Researcher: The target is an ABC transporter ATP-binding protein from Serratia: MLHALEIAPLAQKNINQISGGELQMCYFAKALVADPDVMILDEPESNLDFYNQAKMIEMLWRLAKERQMTIVLNTHFLNYAERISDKCLLMAKRQSLFGVKSAVLQEDILERYFRVPVRKCRYEHQGASEETFIIALRNLA

The starting minibinder is: MPKIKVIVKNKNGEILYEFESDKEELSAKEKSDLIINVLAAYGVFSPKVKAKFVSDEGILDRPVKLNEPPGIYAVMMNFSDDN

Here is the predicted structure of the unmutated complex.
Amino acid sequence: MLHALEIAPLAQKNINQISGGELQMCYFAKALVADPDVMILDEPESNLDFYNQAKMIEMLWRLAKERQMTIVLNTHFLNYAERISDKCLLMAKRQSLFGVKSAVLQEDILERYFRVPVRKCRYEHQGASEETFIIALRNLA
Amino acid sequence: MPKIKVIVKNKNGEILYEFESDKEELSAKEKSDLIINVLAAYGVFSPKVKAKFVSDEGILDRPVKLNEPPGIYAVMMNFSDDN
């Protein structure tokens, strides 16, 4: 069942009232009906607010774990790649790197690929210590 | 001079896959081909399996075969250049 997608409110709108992010969620739901073995998502978080981004990312994780579906997520958001991926592919000009998440998502590698300092941070959530990456801003003084 | 260039090498430094383009941005079809071909060069895909590529431009059917267990692959691209 795809009730977790919460697309029923979108069905109440005219096509002209649908944002780009809402339209992409409809395409995502439509693609899921075909029950594909692999789904490749191109920056699906674009134009979504944080609430809908979180819902989408959690659903992708569930699809992979519960339906044995392979998800390829092309994303600009490092925290999503860190939180849910098993393996990562970085592509930059004249270089690429692919491997398990822990081997790829490292501060020096990420700084080389994004060309900004990236730092690993720890935080507590729901009684567990978790890690993520943030971009260290350079010139705020 | 290409705006986008990707190289995939094996452990011996041999080039397995190369892509370049003078475009600033790739179309949905070009982006899906790039992602699929790079992951295929790393051994993740081969032809003959149904995949769906989903973007703000719609849904594309892509024939790929998964050579690894199901899972989540994150792809991150940065082709910007400070030259």

Modeller: All structures and outcomes here are model predictions, and experiments could show something different.

Researcher: The first design makes binder changes I36M and L60Y. Helix residue I36 touches target I40, while strand residue L60 has no lasting contact. These changes would impair recognition. True?

Modeller: Not true; predicted recognition improves, and this becomes the reference. Neither new side chain holds a steady target contact, so the contacts leave the gain unexplained.

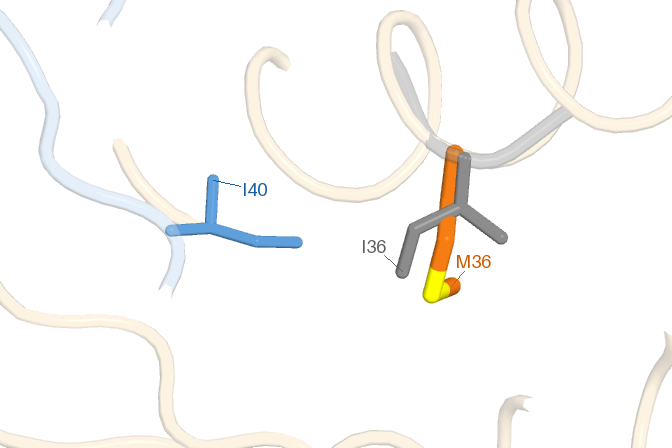
I36M near target I40, with the old side chain gray, the new one orange and the target blue. Only one of the repeated predictions is pictured each time, with dashes for its possible hydrogen bonds; the text follows the consensus of the predictions, so the two can differ.

Researcher: How do M76Y and F79L affect binding? Strand residue M76 nestles among target T75, L78, A81, L90 and F114; loop residue F79 meets target M91, A92 and K93.

Modeller: Predicted binding is about level, so the reference stays. Y76 keeps its backbone hydrogen bonds and touches target H76 and F114, while L79 retains only A92. The backbone pairing may cushion these losses.

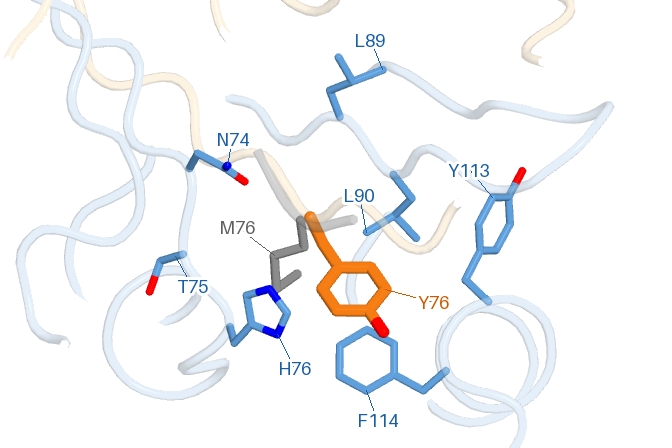
M76Y with target T75, H76, L90 and F114.

Researcher: Does pairing F79L with A51V make the binder less effective? Strand residue A51 rests against target V38.

Modeller: Yes, far less effective in the predictions, so both are dropped. V51 reaches target V38 and I40, and L79 touches M91 and A92. Since F79L was tolerated before, suspicion falls on the bulkier valine, though it isn't tested alone.

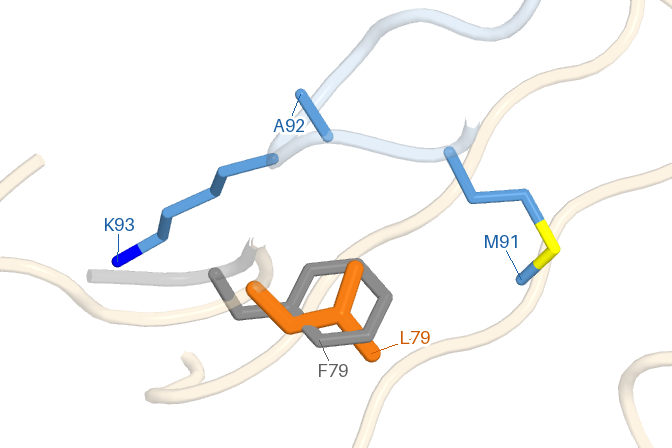
F79L beside target M91, A92 and K93.

Researcher: Strand residue I7 touches target R94 and hydrogen-bonds through its backbone to S96; helix residue V38 meets target L89 and M91. I7V with V38L would impair recognition. True?

Modeller: True, predicted recognition suffers, and the reference stands. L38 keeps both partners, but V7 only grazes target S96, and neighbouring binder residues lose contacts too. The first strand may be loosening.

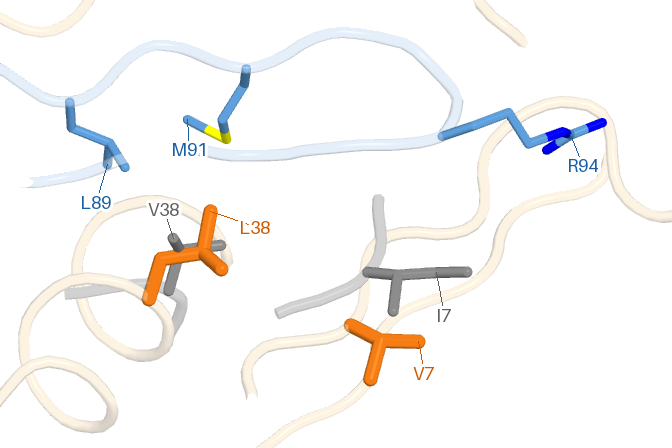
V38L and I7V with target L89, M91 and R94.

Researcher: What do I35K and E68I do? Helix residue I35 contacts target N74, and loop residue E68 forms a salt bridge with target K87.

Modeller: They sharply erode predicted binding and are discarded. The bridge disappears, and K35 merely brushes target D42, N74, L89 and M91. Placing a charge in partly hydrophobic surroundings could be costly.

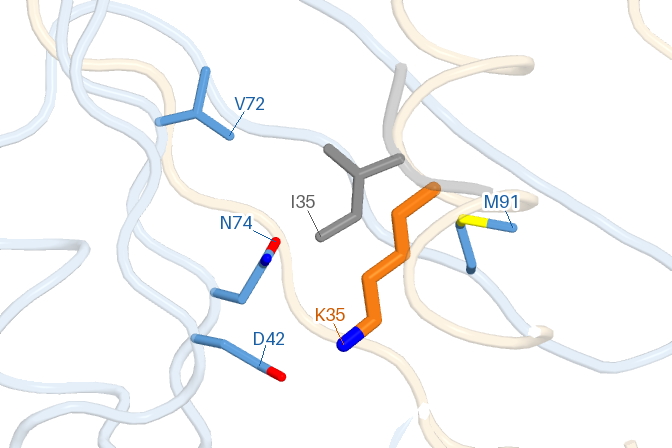
I35K near target D42, V72, N74 and M91.

Researcher: Do A28S and D61T weaken the binder? Helix residue A28 grazes target D42, and strand residue D61 has no stable partner.

Modeller: No, it is predicted to bind better and becomes the reference. S28 hydrogen-bonds to target D42, and T61 settles against target A31, P36 and M39, a nonpolar patch that plausibly suits threonine better than aspartate. Binder G58 also pairs with the backbone of D42, suggesting that this stretch shifts into place along the target's strand.

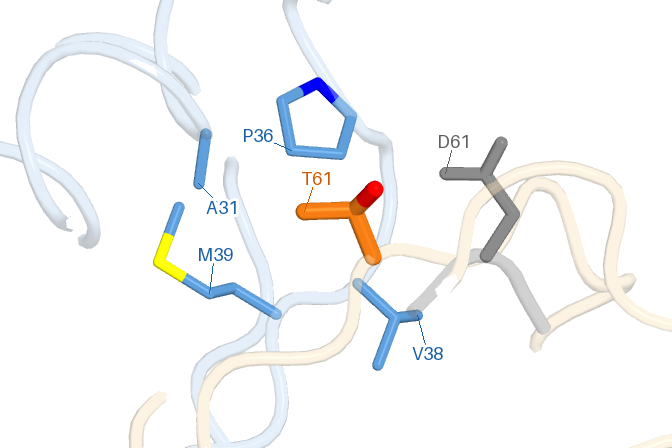
D61T with target A31, P36, V38 and M39, the old binder overlaid on the new pose.

Researcher: Helix residue L39 lies against target V72, L89 and F98. L39P, together with I7V in the first strand, would impair recognition. True?

Modeller: True, predicted recognition falls steeply, so neither is kept. P39 retains only target L89, and V7 again loses its hold. Proline lacks the backbone NH a helix needs, so it probably distorts the helix as well as shrinking the contact.

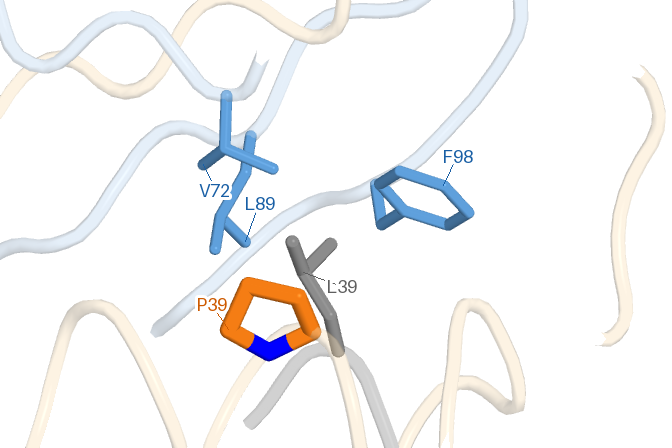
L39P facing target V72, L89 and F98.

Researcher: How does P63T alone affect binding? That strand proline just brushes target D37.

Modeller: It boosts predicted binding, giving a new reference. T63 hardly touches D37 either, but neighbouring binder R62 gains a backbone hydrogen bond to it. Removing proline likely lets the strand pair more regularly.

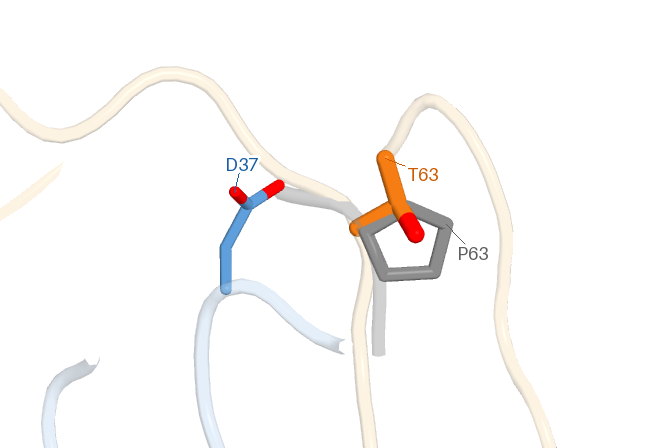
P63T next to target D37.

Researcher: Does I59M make the binder less effective? Strand residue I59 sits among target Y27, F28, M39 and L41.

Modeller: Yes, less effective by prediction, so isoleucine stays. The methionine loses target M39 and keeps the rest. Branched isoleucine favors strands and may fill this hydrophobic site better than a flexible chain.

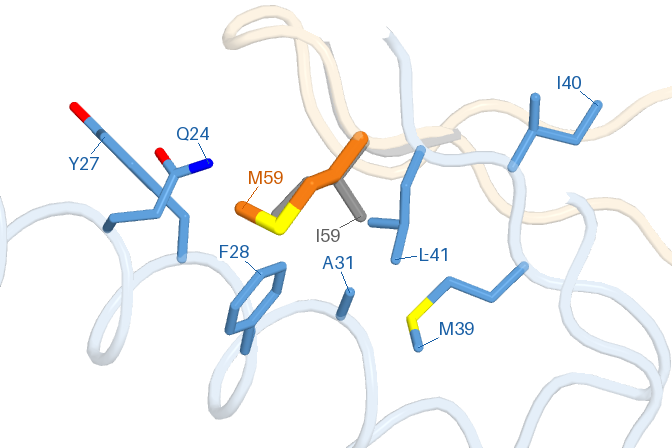
I59M among target Y27, F28, M39 and L41.

Researcher: I7 still touches target R94 and S96, and strand residue I72 contacts target W61, A64, I84 and S85. I7E with I72Y would impair recognition. True?

Modeller: Not true; predicted recognition holds about steady, and the reference is unchanged. E7 preserves the old contacts. Y72 gives up target A64 but adds L60, I71 and L73, so the pocket seems to accept a ring without clear benefit.

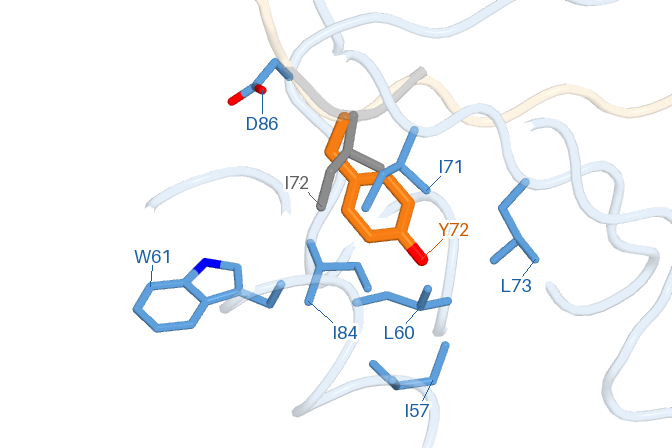
I72Y among target L60, W61, I71, L73 and I84.

Researcher: What about E57M with V75M? Loop residue E57 touches target Y27; strand residue V75 meets target N74 and L89.

Modeller: They erode predicted binding and are set aside. M57 adds target Q24, and M75 adds target V72 and M91, yet binder V6, I35 and M76 each lose a contact. The longer side chain at 75 may crowd its neighbours.

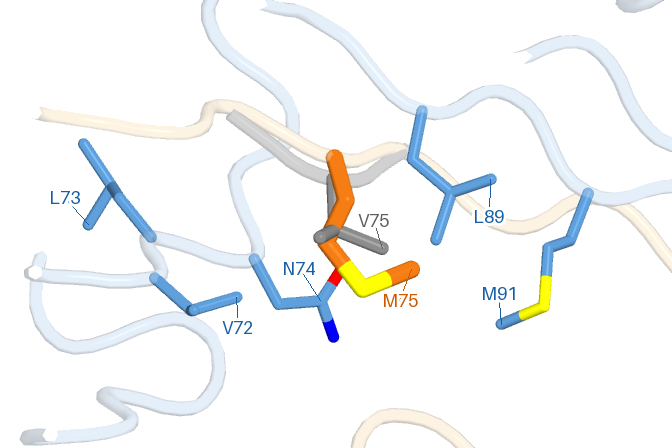
V75M with target V72, N74, L89 and M91.

Researcher: Do V44F and I72V weaken the binder? Loop residue V44 touches target F98, and I72 occupies the pocket by target W61.

Modeller: Yes, predicted binding is weaker, so the reference remains. F44 only skims target T70, V72 and F98. Binder V72 keeps its backbone bonds but loses target W61 and A64. Either change could be responsible.

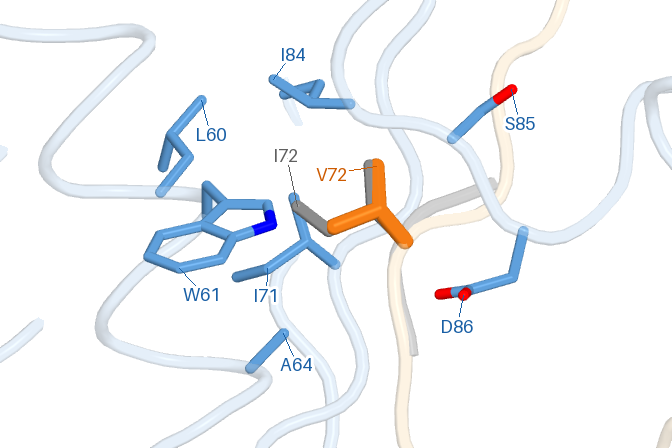
I72V near target W61, A64, I84 and S85.

Researcher: Loop residues L66 and D82 graze the target, at D37, V38 and T70 and at R115 respectively. Strand residue N78 bonds to the target backbone at M91 and Y113 and touches F114. L66F, N78T and D82S would impair recognition. True?

Modeller: True, predicted recognition declines, and none is kept. F66 makes firmer contact, but T78 loses the Y113 hydrogen bond, S82 disengages, and binder D81 loses its salt bridge to target K93. Those polar losses may outweigh the added packing.

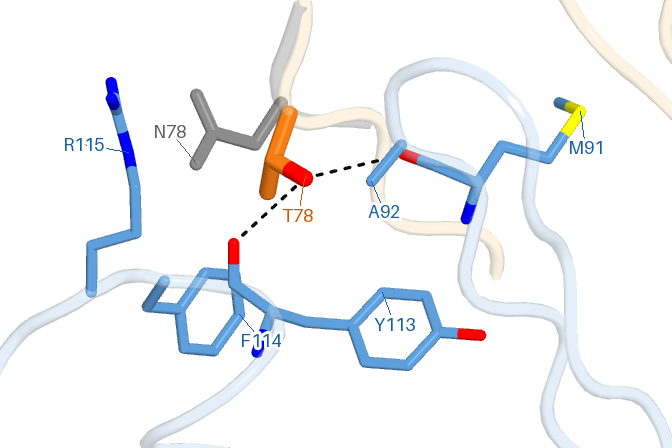
N78T with target M91, A92, Y113 and F114.

Researcher: How do E68G and I72F affect binding? They alter the residue bridging to target K87 and the one beside target W61.

Modeller: They leave predicted binding about as it is, so the reference holds. The bridge goes, while F72 adds target L60, I71 and L73. Perhaps the effects cancel, or neither matters much.

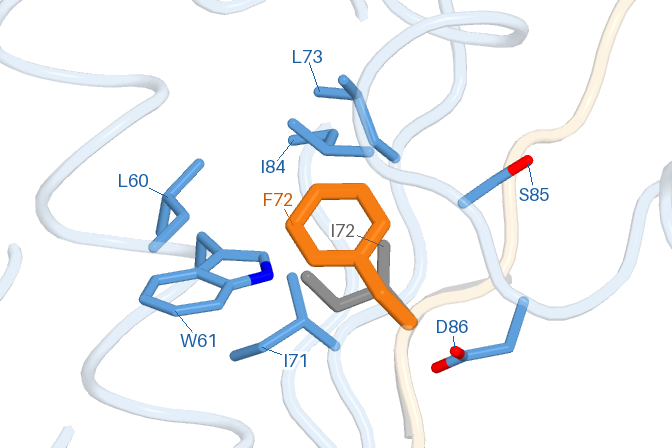
I72F among target L60, W61, I71, L73 and I84.

Researcher: Do V44S, R62A and I72V make the binder less effective? V44 touches target F98, strand residue R62 pairs with the backbone of target D37 and V38, and I72 meets target W61.

Modeller: No, more effective in the predictions, and all three enter the reference. S44 only grazes F98, A62 keeps the pairing, and binder V72 again loses W61 and A64. Binder I35, I59 and L66 gain contacts, hinting at a better overall fit. No single change can be credited, but valine at 72 is evidently tolerable.

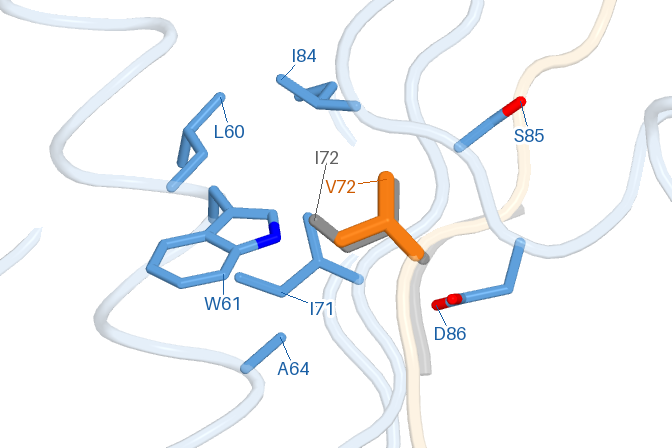
I72V beside target W61, I84, S85 and D86.

Researcher: In one strand, V75 touches target N74 and L89, M76 meets target L78, A81, L90 and F114, and M77 meets target M91. V75N, M76A and M77L would impair recognition. True?

Modeller: True, predicted recognition drops greatly, and they are discarded. Backbone pairing survives and L77 still touches M91, but A76 keeps only F114 of its pocket partners. Emptying that pocket and putting polar N75 against target L89 are both plausible costs.

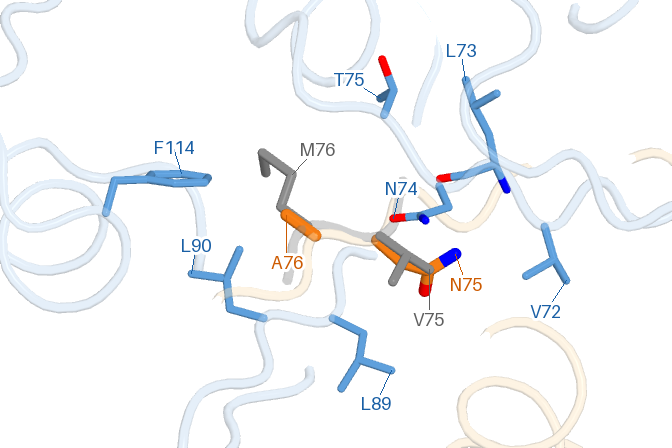
M76A and V75N with target L73, L89, L90 and F114.

Researcher: What do V8A and Y60R do? Strand residue V8 brushes target S96, and Y60 now lies against target I40 and pairs with its backbone.

Modeller: They severely erode predicted binding, so the reference stays. Both positions keep their contacts, but binder S32 and I35 lose target I40. Tyrosine may support that cluster, or the smaller A8 may weaken the binder's fold.

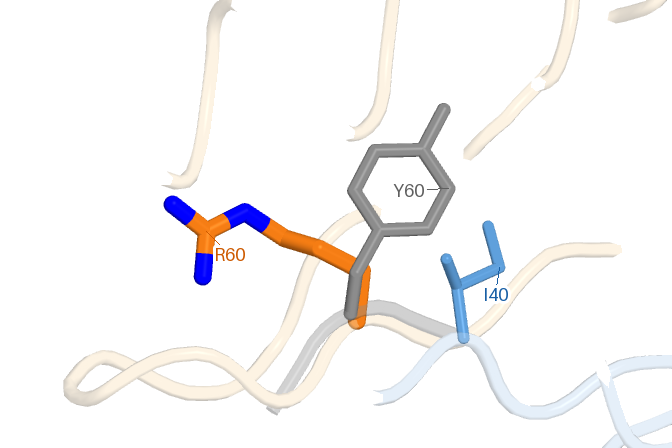
Y60R against target I40.

Researcher: Does V64H weaken the binder? Loop residue V64 hydrogen-bonds through its backbone to target D37.

Modeller: Yes, predicted binding is far weaker, and valine stays. H64 keeps that bond, but binder I35 and Y60 lose packing against target I40, and I59 loses target A31. The larger, more polar ring may disturb how the helix and strand sit together.

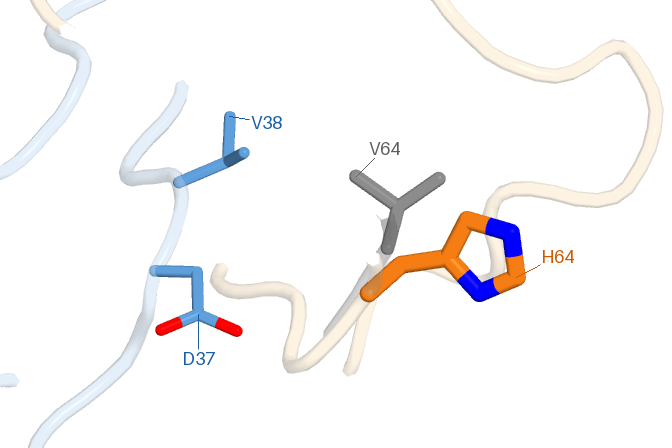
V64H near target D37 and V38.

Researcher: Which design is best overall?

Modeller: The one carrying A28S, I36M, V44S, L60Y, D61T, R62A, P63T and I72V, predicted to bind far better than the start: MPKIKVIVKNKNGEILYEFESDKEELSSKEKSDLIMNVLAAYGSFSPKVKAKFVSDEGIYTATVKLNEPPGVYAVMMNFSDDN

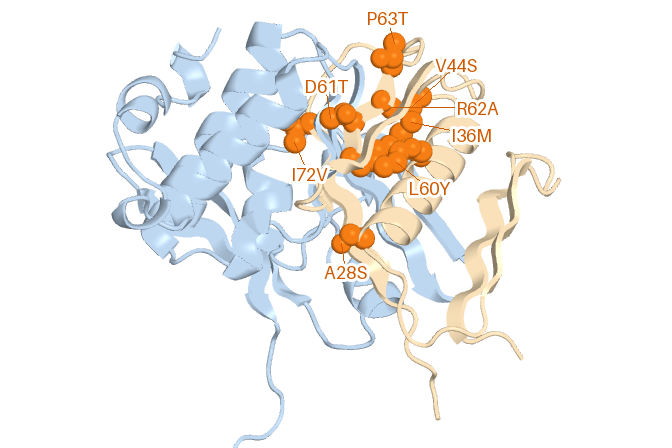
The final complex, with the target pale blue, the binder pale orange and changed side chains as orange spheres.

Researcher: What does this target want from a binder?

Modeller: The predictions favor backbone pairing supported by well-fitted hydrophobic side chains. Binder residues 71 to 78 pair with two target strands, around I71 to T75 and K87 to M91, while 60 and 62 pair with target D37 to I40.

In the binder, they favor isoleucine at 59, tyrosine at 60, threonine at 61, valine at 64 and 75, and a large side chain at 76. The helix works best with hydrophobic residues at 35, 38 and 39, while position 72 accepts several sizes. The best design also has S28 bonding to target D42, N78 to target Y113, and acidic residues facing target K30, K87, K93 and R115.

They disfavor proline at 39 or 63, methionine at 59 and histidine at 64. Designs with a positive charge at 35 or 60, or alanine at 76, also fare much worse, though other changes accompany those. Extra contacts alone do not ensure better predicted binding.